# A nanobody against a liver fluke glutathione S-transferase

The starting design was a 123-residue nanobody (VHH) that could not be placed on its target with any certainty. That target was the class-mu 26 kDa glutathione S-transferase, isozyme 7, of *Fasciola hepatica*.

Target sequence: PAKLGYWKIRGLQQPVRLFLEYLGEEYEEHLYGRNDREKWLGDKFNMGLDLPNLPYYIDDKCKLTQSVAIMRYIADKHGMLGSTPEERARISMIEGAAMDLRIGFGLTCYNPKFEELKGDYLKGLPTTLKMWSDFLGDRQYLIGSSVSHVDFMVYEALDCIRYLAPQCLDDFPKLKEFKSRIEDLPKIKEYMKSERFIKWPLHSWTSPFGGGDAPPA

Starting nanobody: EVQLVESGGGLVQPGGSLTLSCAASGFTVSLFNMAWYRQAPGKKRELVAYIASDGSTTYMDSVKGRFTISRDNAKNSVYLQMNSLRAEDTAVYYCAKLSLFAVKPGNEKRMYWGQGTLVTVSS

Structure prediction before any mutation:
């Protein structure tokens, strides 16, 4: 089975976990806890990774870092990257936009002045969500009528953002339905009930928002 | 390489039944939308039945209640159970795999096709 390495957080690896669970692929995880920095540094340059980093993915043919590269490699193994330049470009566009969505949220959450910045983030959020709702349109999933890896990237971002803004999808029923549709996929529903599922922290343990041991009360 | 191999066609009397099979290789059937199409001599190829990756199904009006599309994930196969067959059901039947980019059935450029299996309904 493939081996995943990452911190014991959602972060950039959560979409990879969700995608592998959806596909029914077996994998093992090496999870580095909050006190395991030295353990990771001891492993980092001794695993044969070309550009060593977390997250990583290792199977019998490939050793990769960079979460989007990992997602694309897994998708490609299943014929899920498209077969024309236009199809591949559309997937790449969605990947980039999904990363913008998650990273934009993360950078706000990580900032030591988070409490001062969250107002501006929340003010801009409806415009961003409208863009995604309009893009999704009447389709069940981001590229069409079938699940792809980019659905998990956007799902993860939306789920993390909702901890800061629980009602953010109320004006965007198509996105709300999309999020529920992903959660209702049988293997995803089963995974989210399992002990393997990491609900918190959203990213770094030290992040002003999304860190620590548990969601806000 | 995607391959789809249809079987189960043959000659049958009106009112009879047949089960068509489509054995797939090179991809996992349950991850993709799958369909049966048919083409009668001199006619356009038309959608008969469709099964989405989530398991939902759709049928053309003339076969509703008579035909059932299903899949067996362990055998990586798709089936078409055809009951109460009529002369107008005579056609070559094709199994199709839709690409992830197909929004709905009917975009032939976004489909992979089998070789087909002939169904003849004749008294």

Nothing was measured in the laboratory: every structure and every effect came from a computational model. Residues are numbered sequentially along each chain, not by an antibody convention.

## The hydrophobic stretch of CDR3

Step 1 enlarged a branched side chain in CDR3, the nanobody's third binding loop. Following V103I, the binder was predicted to bind about as strongly as before. Neither version settled into a reliable position, so there were no contacts to compare, and Val103 stayed.

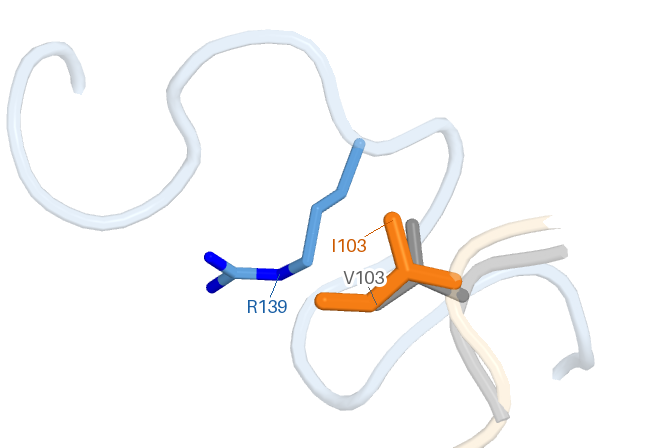
V103I beside target Arg139, with the old side chain in gray, the new one in orange and the target in blue. In every panel, a dashed line is a polar contact in that particular model; the text follows the consensus of the predictions, so the two can differ.

In step 2, F101N was likely detrimental to predicted binding, relative to the starting design. It exchanged an aromatic ring in CDR3 for a small polar amide. Losing hydrophobic surface may have mattered, although both placements were too uncertain to show it. Phe101 was kept.

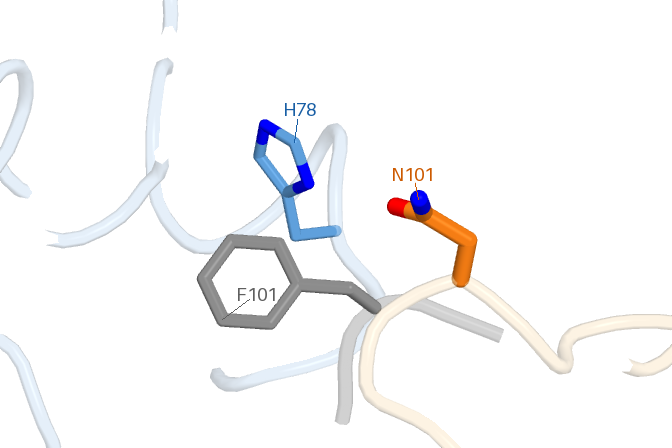
F101N near target His78, with the old binder laid onto the new pose.

Step 3 combined F101V and V103Q, and the model suggested that they left affinity lower than before. Valine kept position 101 nonpolar but shrank it, while glutamine made position 103 polar. With no dependable structure and both changes made together, neither could be singled out. Both were dropped.

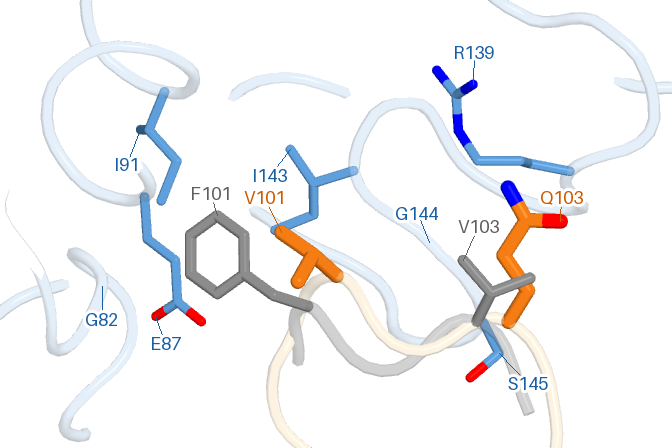
F101V and V103Q among target residues including Glu87, Ile91, Arg139 and Ile143.

Following L100W in step 4, the nanobody was expected to bind about as well as the starting design. The large indole ring left the binding position unresolved, suggesting that extra bulk here was not enough. The starting sequence remained the best design so far.

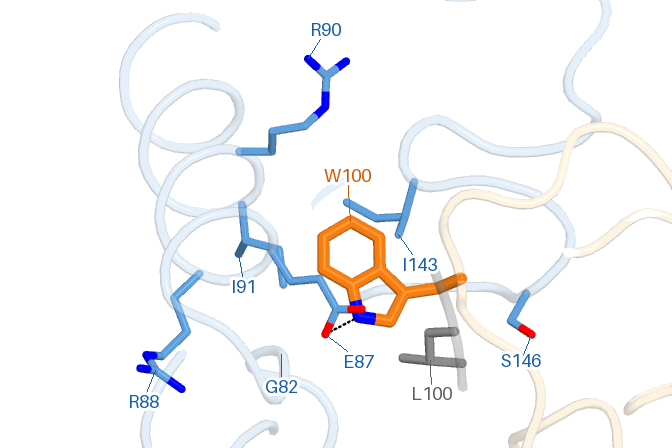
L100W with target residues including Glu87, Arg90, Ile91 and Ile143.

At the same position, L100M in step 5 was likely beneficial for modelled binding. Where leucine had given no clear placement, Met100 lay against target Met80, Ile143, Ser146 and Ser148. Methionine is about as large as leucine but unbranched and more flexible, which may have let it fit between these target loops. This became the best design so far.

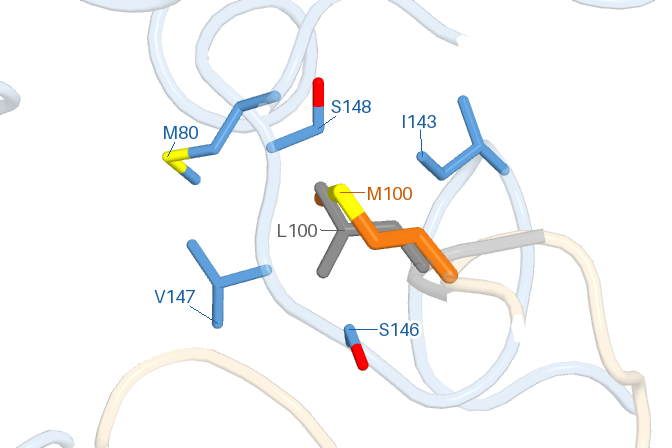
L100M with target Met80, Ile143, Ser146, Val147 and Ser148.

## The target's Ser145 loop and the CDR1 edge

Step 6 introduced A102T in CDR3, which the model suggested left affinity about where it was. Alanine and threonine both used their backbone to hydrogen-bond with target Ser145, an interaction that need not depend on the side chain.

Elsewhere, binder Asn33 and Arg110 gained hydrogen bonds to target Ser146 and Ser83, respectively. Binder Thr28 lost its hydrogen bond to target His78, and binder Phe32 came away from target Met80. These exchanges may have cancelled out, and the mutation was not adopted at this step.

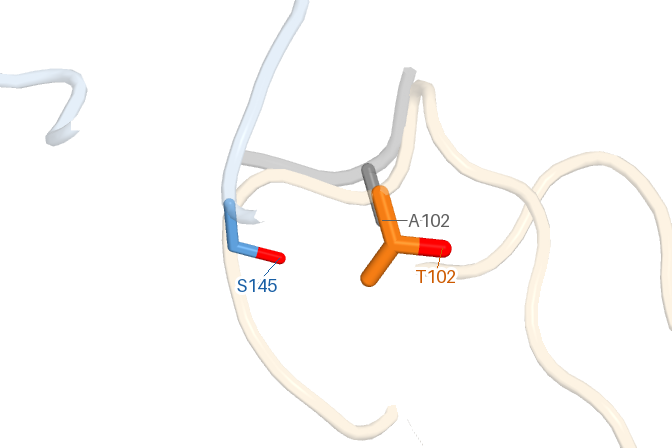
A102T beside target Ser145.

Following S30R and A102T together in step 7, the binder was predicted to bind slightly more strongly than the best design so far. Ser30 in CDR1 had made no lasting contact, whereas Arg30 hydrogen-bonded to the backbone of Leu23 in a target helix. Thr102 preserved the backbone bonds to target Ser145. Since A102T alone had been neutral, the small gain probably came from arginine's longer reach, by itself or in concert with threonine. Both mutations were carried forward.

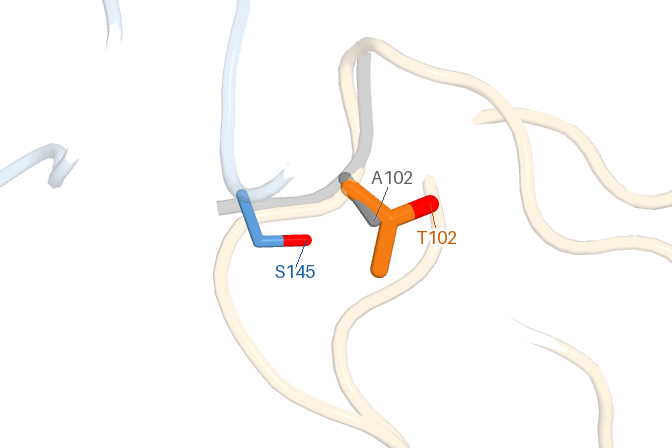
The A102T mutation of this pair, with target Ser145.

Step 8 restored two original residues through R30S and M100L, a pair likely detrimental to predicted binding. Arg30 had bonded to target Leu23, and Met100 had rested on target Met80, Ile143 and Ser148. Without them, the nanobody again lacked a well-defined position. This agreed with steps 5 and 7, though it did not reveal each reversal's share. Arg30 and Met100 stayed.

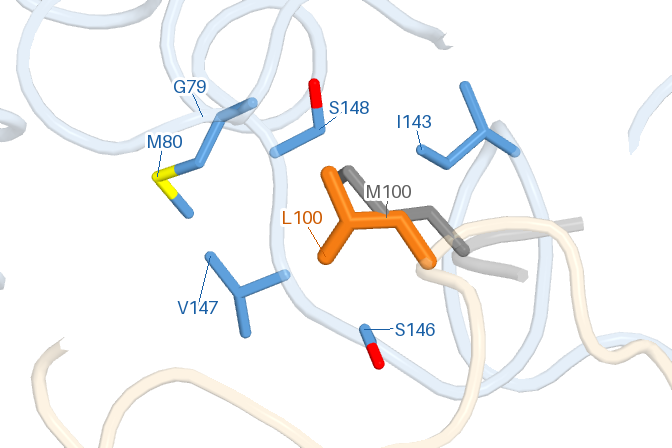
M100L with target residues including Met80, Ile143, Ser146 and Ser148.

## The target helix around Glu87

In step 9, the model suggested that Y50N and V103Q left affinity essentially unchanged. Tyr50 in CDR2 had only grazed target Ser145, and Asn50 made no persistent contact. Val103 had leaned on target Arg139, while Gln103 lay against target Arg90 and bonded to Arg139 through its own backbone.

Nearby, binder Phe101 traded contact with target Arg90 for Gly82, and binder Thr102 shifted its backbone pairing from target Ser145 to Ile143. Binder Asn33 also lost its bond to Ser145. The interface seemed to rearrange without net benefit, and neither mutation was kept.

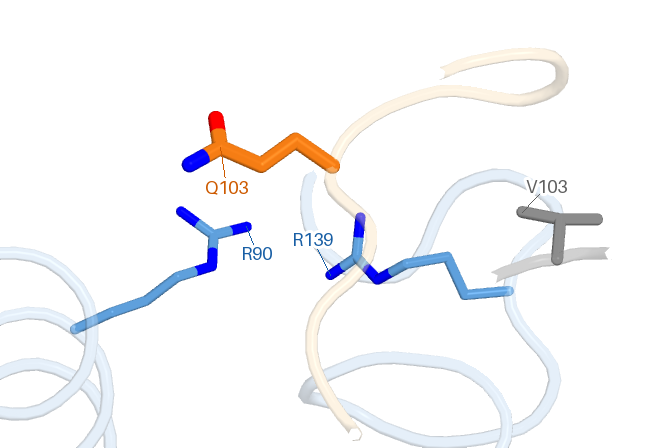
V103Q with target Arg90 and Arg139, with the old binder laid onto the new pose.

Following F101R and Y112H in step 10, the nanobody was expected to bind more weakly. Phe101 had nestled against Glu87, Arg90 and Ile91 of a target helix and Ile143 of a target loop. Tyr112, also in CDR3, had touched and hydrogen-bonded to target Ser83. The double mutant could not be placed reliably.

A ring suits a surface made of isoleucines and the carbon stems of charged residues, whereas arginine would bring positive charge close to target Arg90. That was a plausible cause, but losing Tyr112 could also have contributed. Both mutations were discarded.

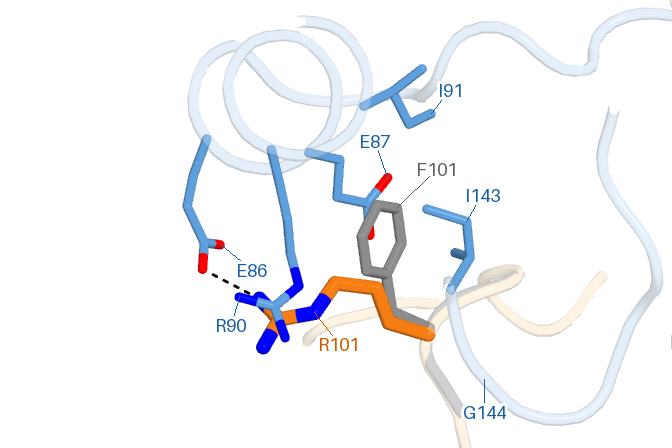
F101R with target residues including Glu87, Arg90, Ile91 and Ile143.

Step 11 paired F101Y with R110I, which together were likely neutral for modelled binding. Tyr101 retained phenylalanine's packing partners and added a hydrogen bond to the backbone of target Glu87. In CDR3, Arg110 had touched target Thr84, but Ile110 found no steady partner.

Binder Met100 gained a backbone bond with target Ser145, and binder Met111 settled against target Ser83 and Glu87. However, binder Thr102 lost its bonds to Ser145, and binder Val103 left target Arg139. The site appeared to accept either aromatic ring, but the best design so far was unchanged.

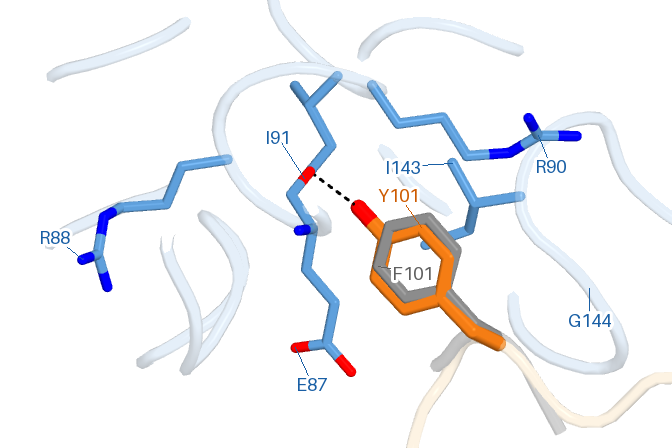
F101Y with target residues including Glu87, Arg90, Ile91 and Ile143.

## The surface around target Met80 and Ile143

Step 12 made M100P, and the model suggested that it left affinity far higher than before. Methionine had contacted target Met80, Ile143 and Ser148. Of these, proline kept only Ile143, but its backbone now hydrogen-bonded with that of target Ser145, while binder Thr102 also stayed paired with Ser145.

Proline's ring restricts backbone rotation, and its carbonyl can still accept a hydrogen bond. It may therefore have held CDR3 in a shape matching the target loop. A similar bond had appeared in step 11 without a net gain, so the bond alone might not explain the effect. Pro100 joined the best design so far.

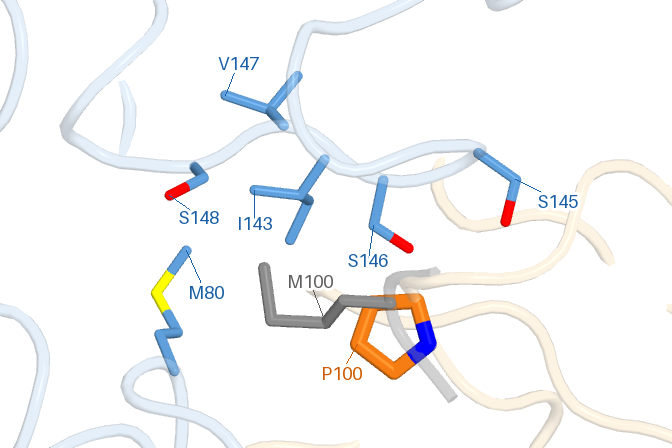
M100P with target residues including Met80, Ile143 and Ser145.

Following P100N and F101N in step 13, the binder was predicted to bind far more weakly, and its placement became uncertain. The pair removed both the proline beside target Ile143 and Ser145 and the ring against the target helix. Asparagines probably supplied neither the rigidity nor the nonpolar surface, although the two effects were not separated. Neither was retained.

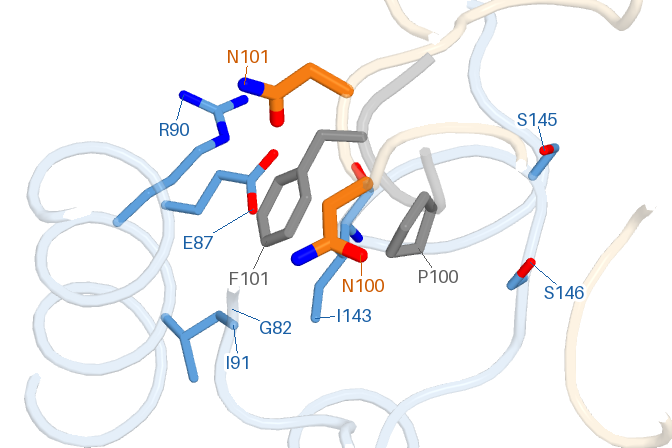
P100N and F101N with target residues including Glu87, Arg90, Ile91, Ile143 and Ser145.

In step 14, the CDR1 mutation L31H was likely detrimental to predicted binding, relative to the best design so far. Leu31 had fitted against target Tyr22, Leu23 and His78. Histidine kept Tyr22 and Leu23 but exchanged His78 for Met80.

Binder Pro100 gained a further bond to target Ser145 and contact with Ser146. Meanwhile, binder Ser99 lost its hydrogen bond to target Glu87, and binder Tyr112 parted from target Ser83. A polar ring may have suited this largely hydrophobic patch less well and shifted CDR3 too. Leu31 stayed.

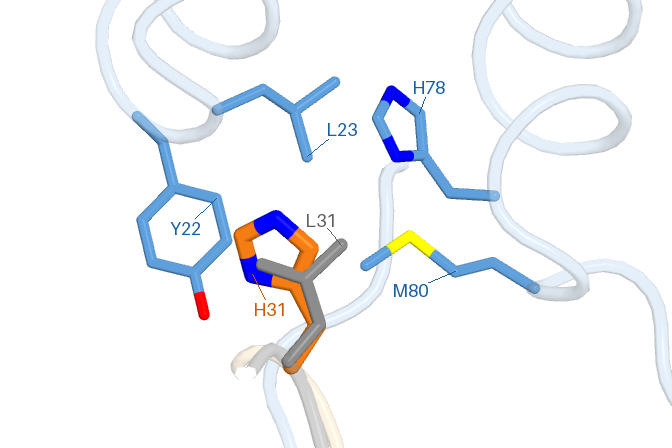
L31H with target Tyr22, Leu23, His78 and Met80.

Step 15 made P100L, which the model suggested left affinity far lower than before. Leu100 touched target Met80 but lacked proline's packing on Ile143 and backbone bond with Ser145. Binder Thr28 also lost its backbone pairing with target His78. A new hydrogen bond from binder Asn33 to target Ser146 and a salt bridge from binder Arg110 to target Glu86 did not compensate. This supported the inference that loop shape mattered more than hydrophobic bulk here, and Pro100 was kept.

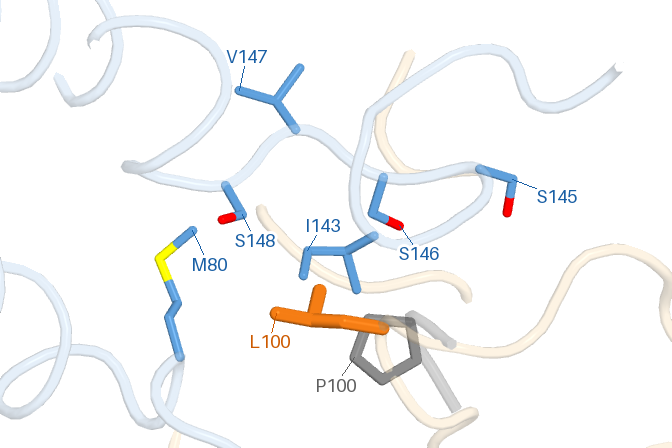
P100L with target residues including Met80, Ile143, Ser145 and Ser146.

## The whole interface

The best design overall came from step 12 and carried S30R, L100P and A102T relative to the start. It was predicted to bind far better than the starting nanobody, with moderate confidence in its modelled interface.

Final nanobody: EVQLVESGGGLVQPGGSLTLSCAASGFTVRLFNMAWYRQAPGKKRELVAYIASDGSTTYMDSVKGRFTISRDNAKNSVYLQMNSLRAEDTAVYYCAKLSPFTVKPGNEKRMYWGQGTLVTVSS

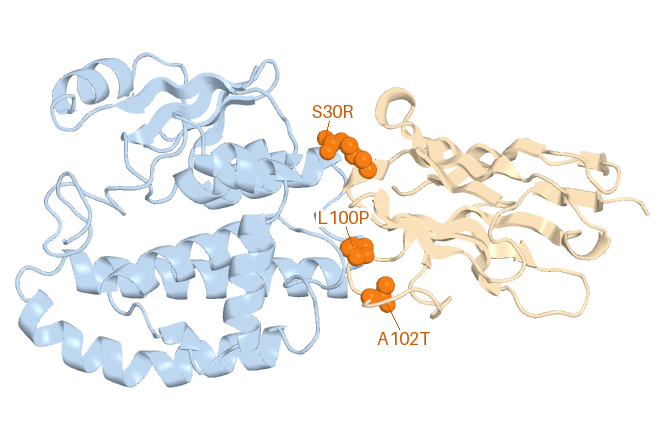
The whole final complex, with the target in pale blue, the binder in pale orange and side chains that differ from the start as orange spheres.

The predictions favored a CDR3 that laid its backbone along the target's Ile143 to Ser145 loop. Binder position 100 did best with proline, followed by methionine, while leucine and tryptophan fared less well. Position 101 favored an aromatic ring against target Glu87, Arg90, Ile91 and Ile143. Position 102 bonded through its backbone and accepted alanine or threonine, and position 103 appeared tolerant. Binder Ser99 and Tyr112 added contacts with target Glu87 and Ser83, respectively.

In CDR1, the predictions preferred leucine to histidine at position 31, against target Tyr22, Leu23 and His78, and slightly favored arginine at position 30. Binder Thr28, Phe32 and Asn33 met target His78, Met80 and Ser145, respectively, but were never varied. The changes to avoid, on these predictions, were replacing Pro100, putting a small or charged residue at position 101, and introducing a polar ring at position 31.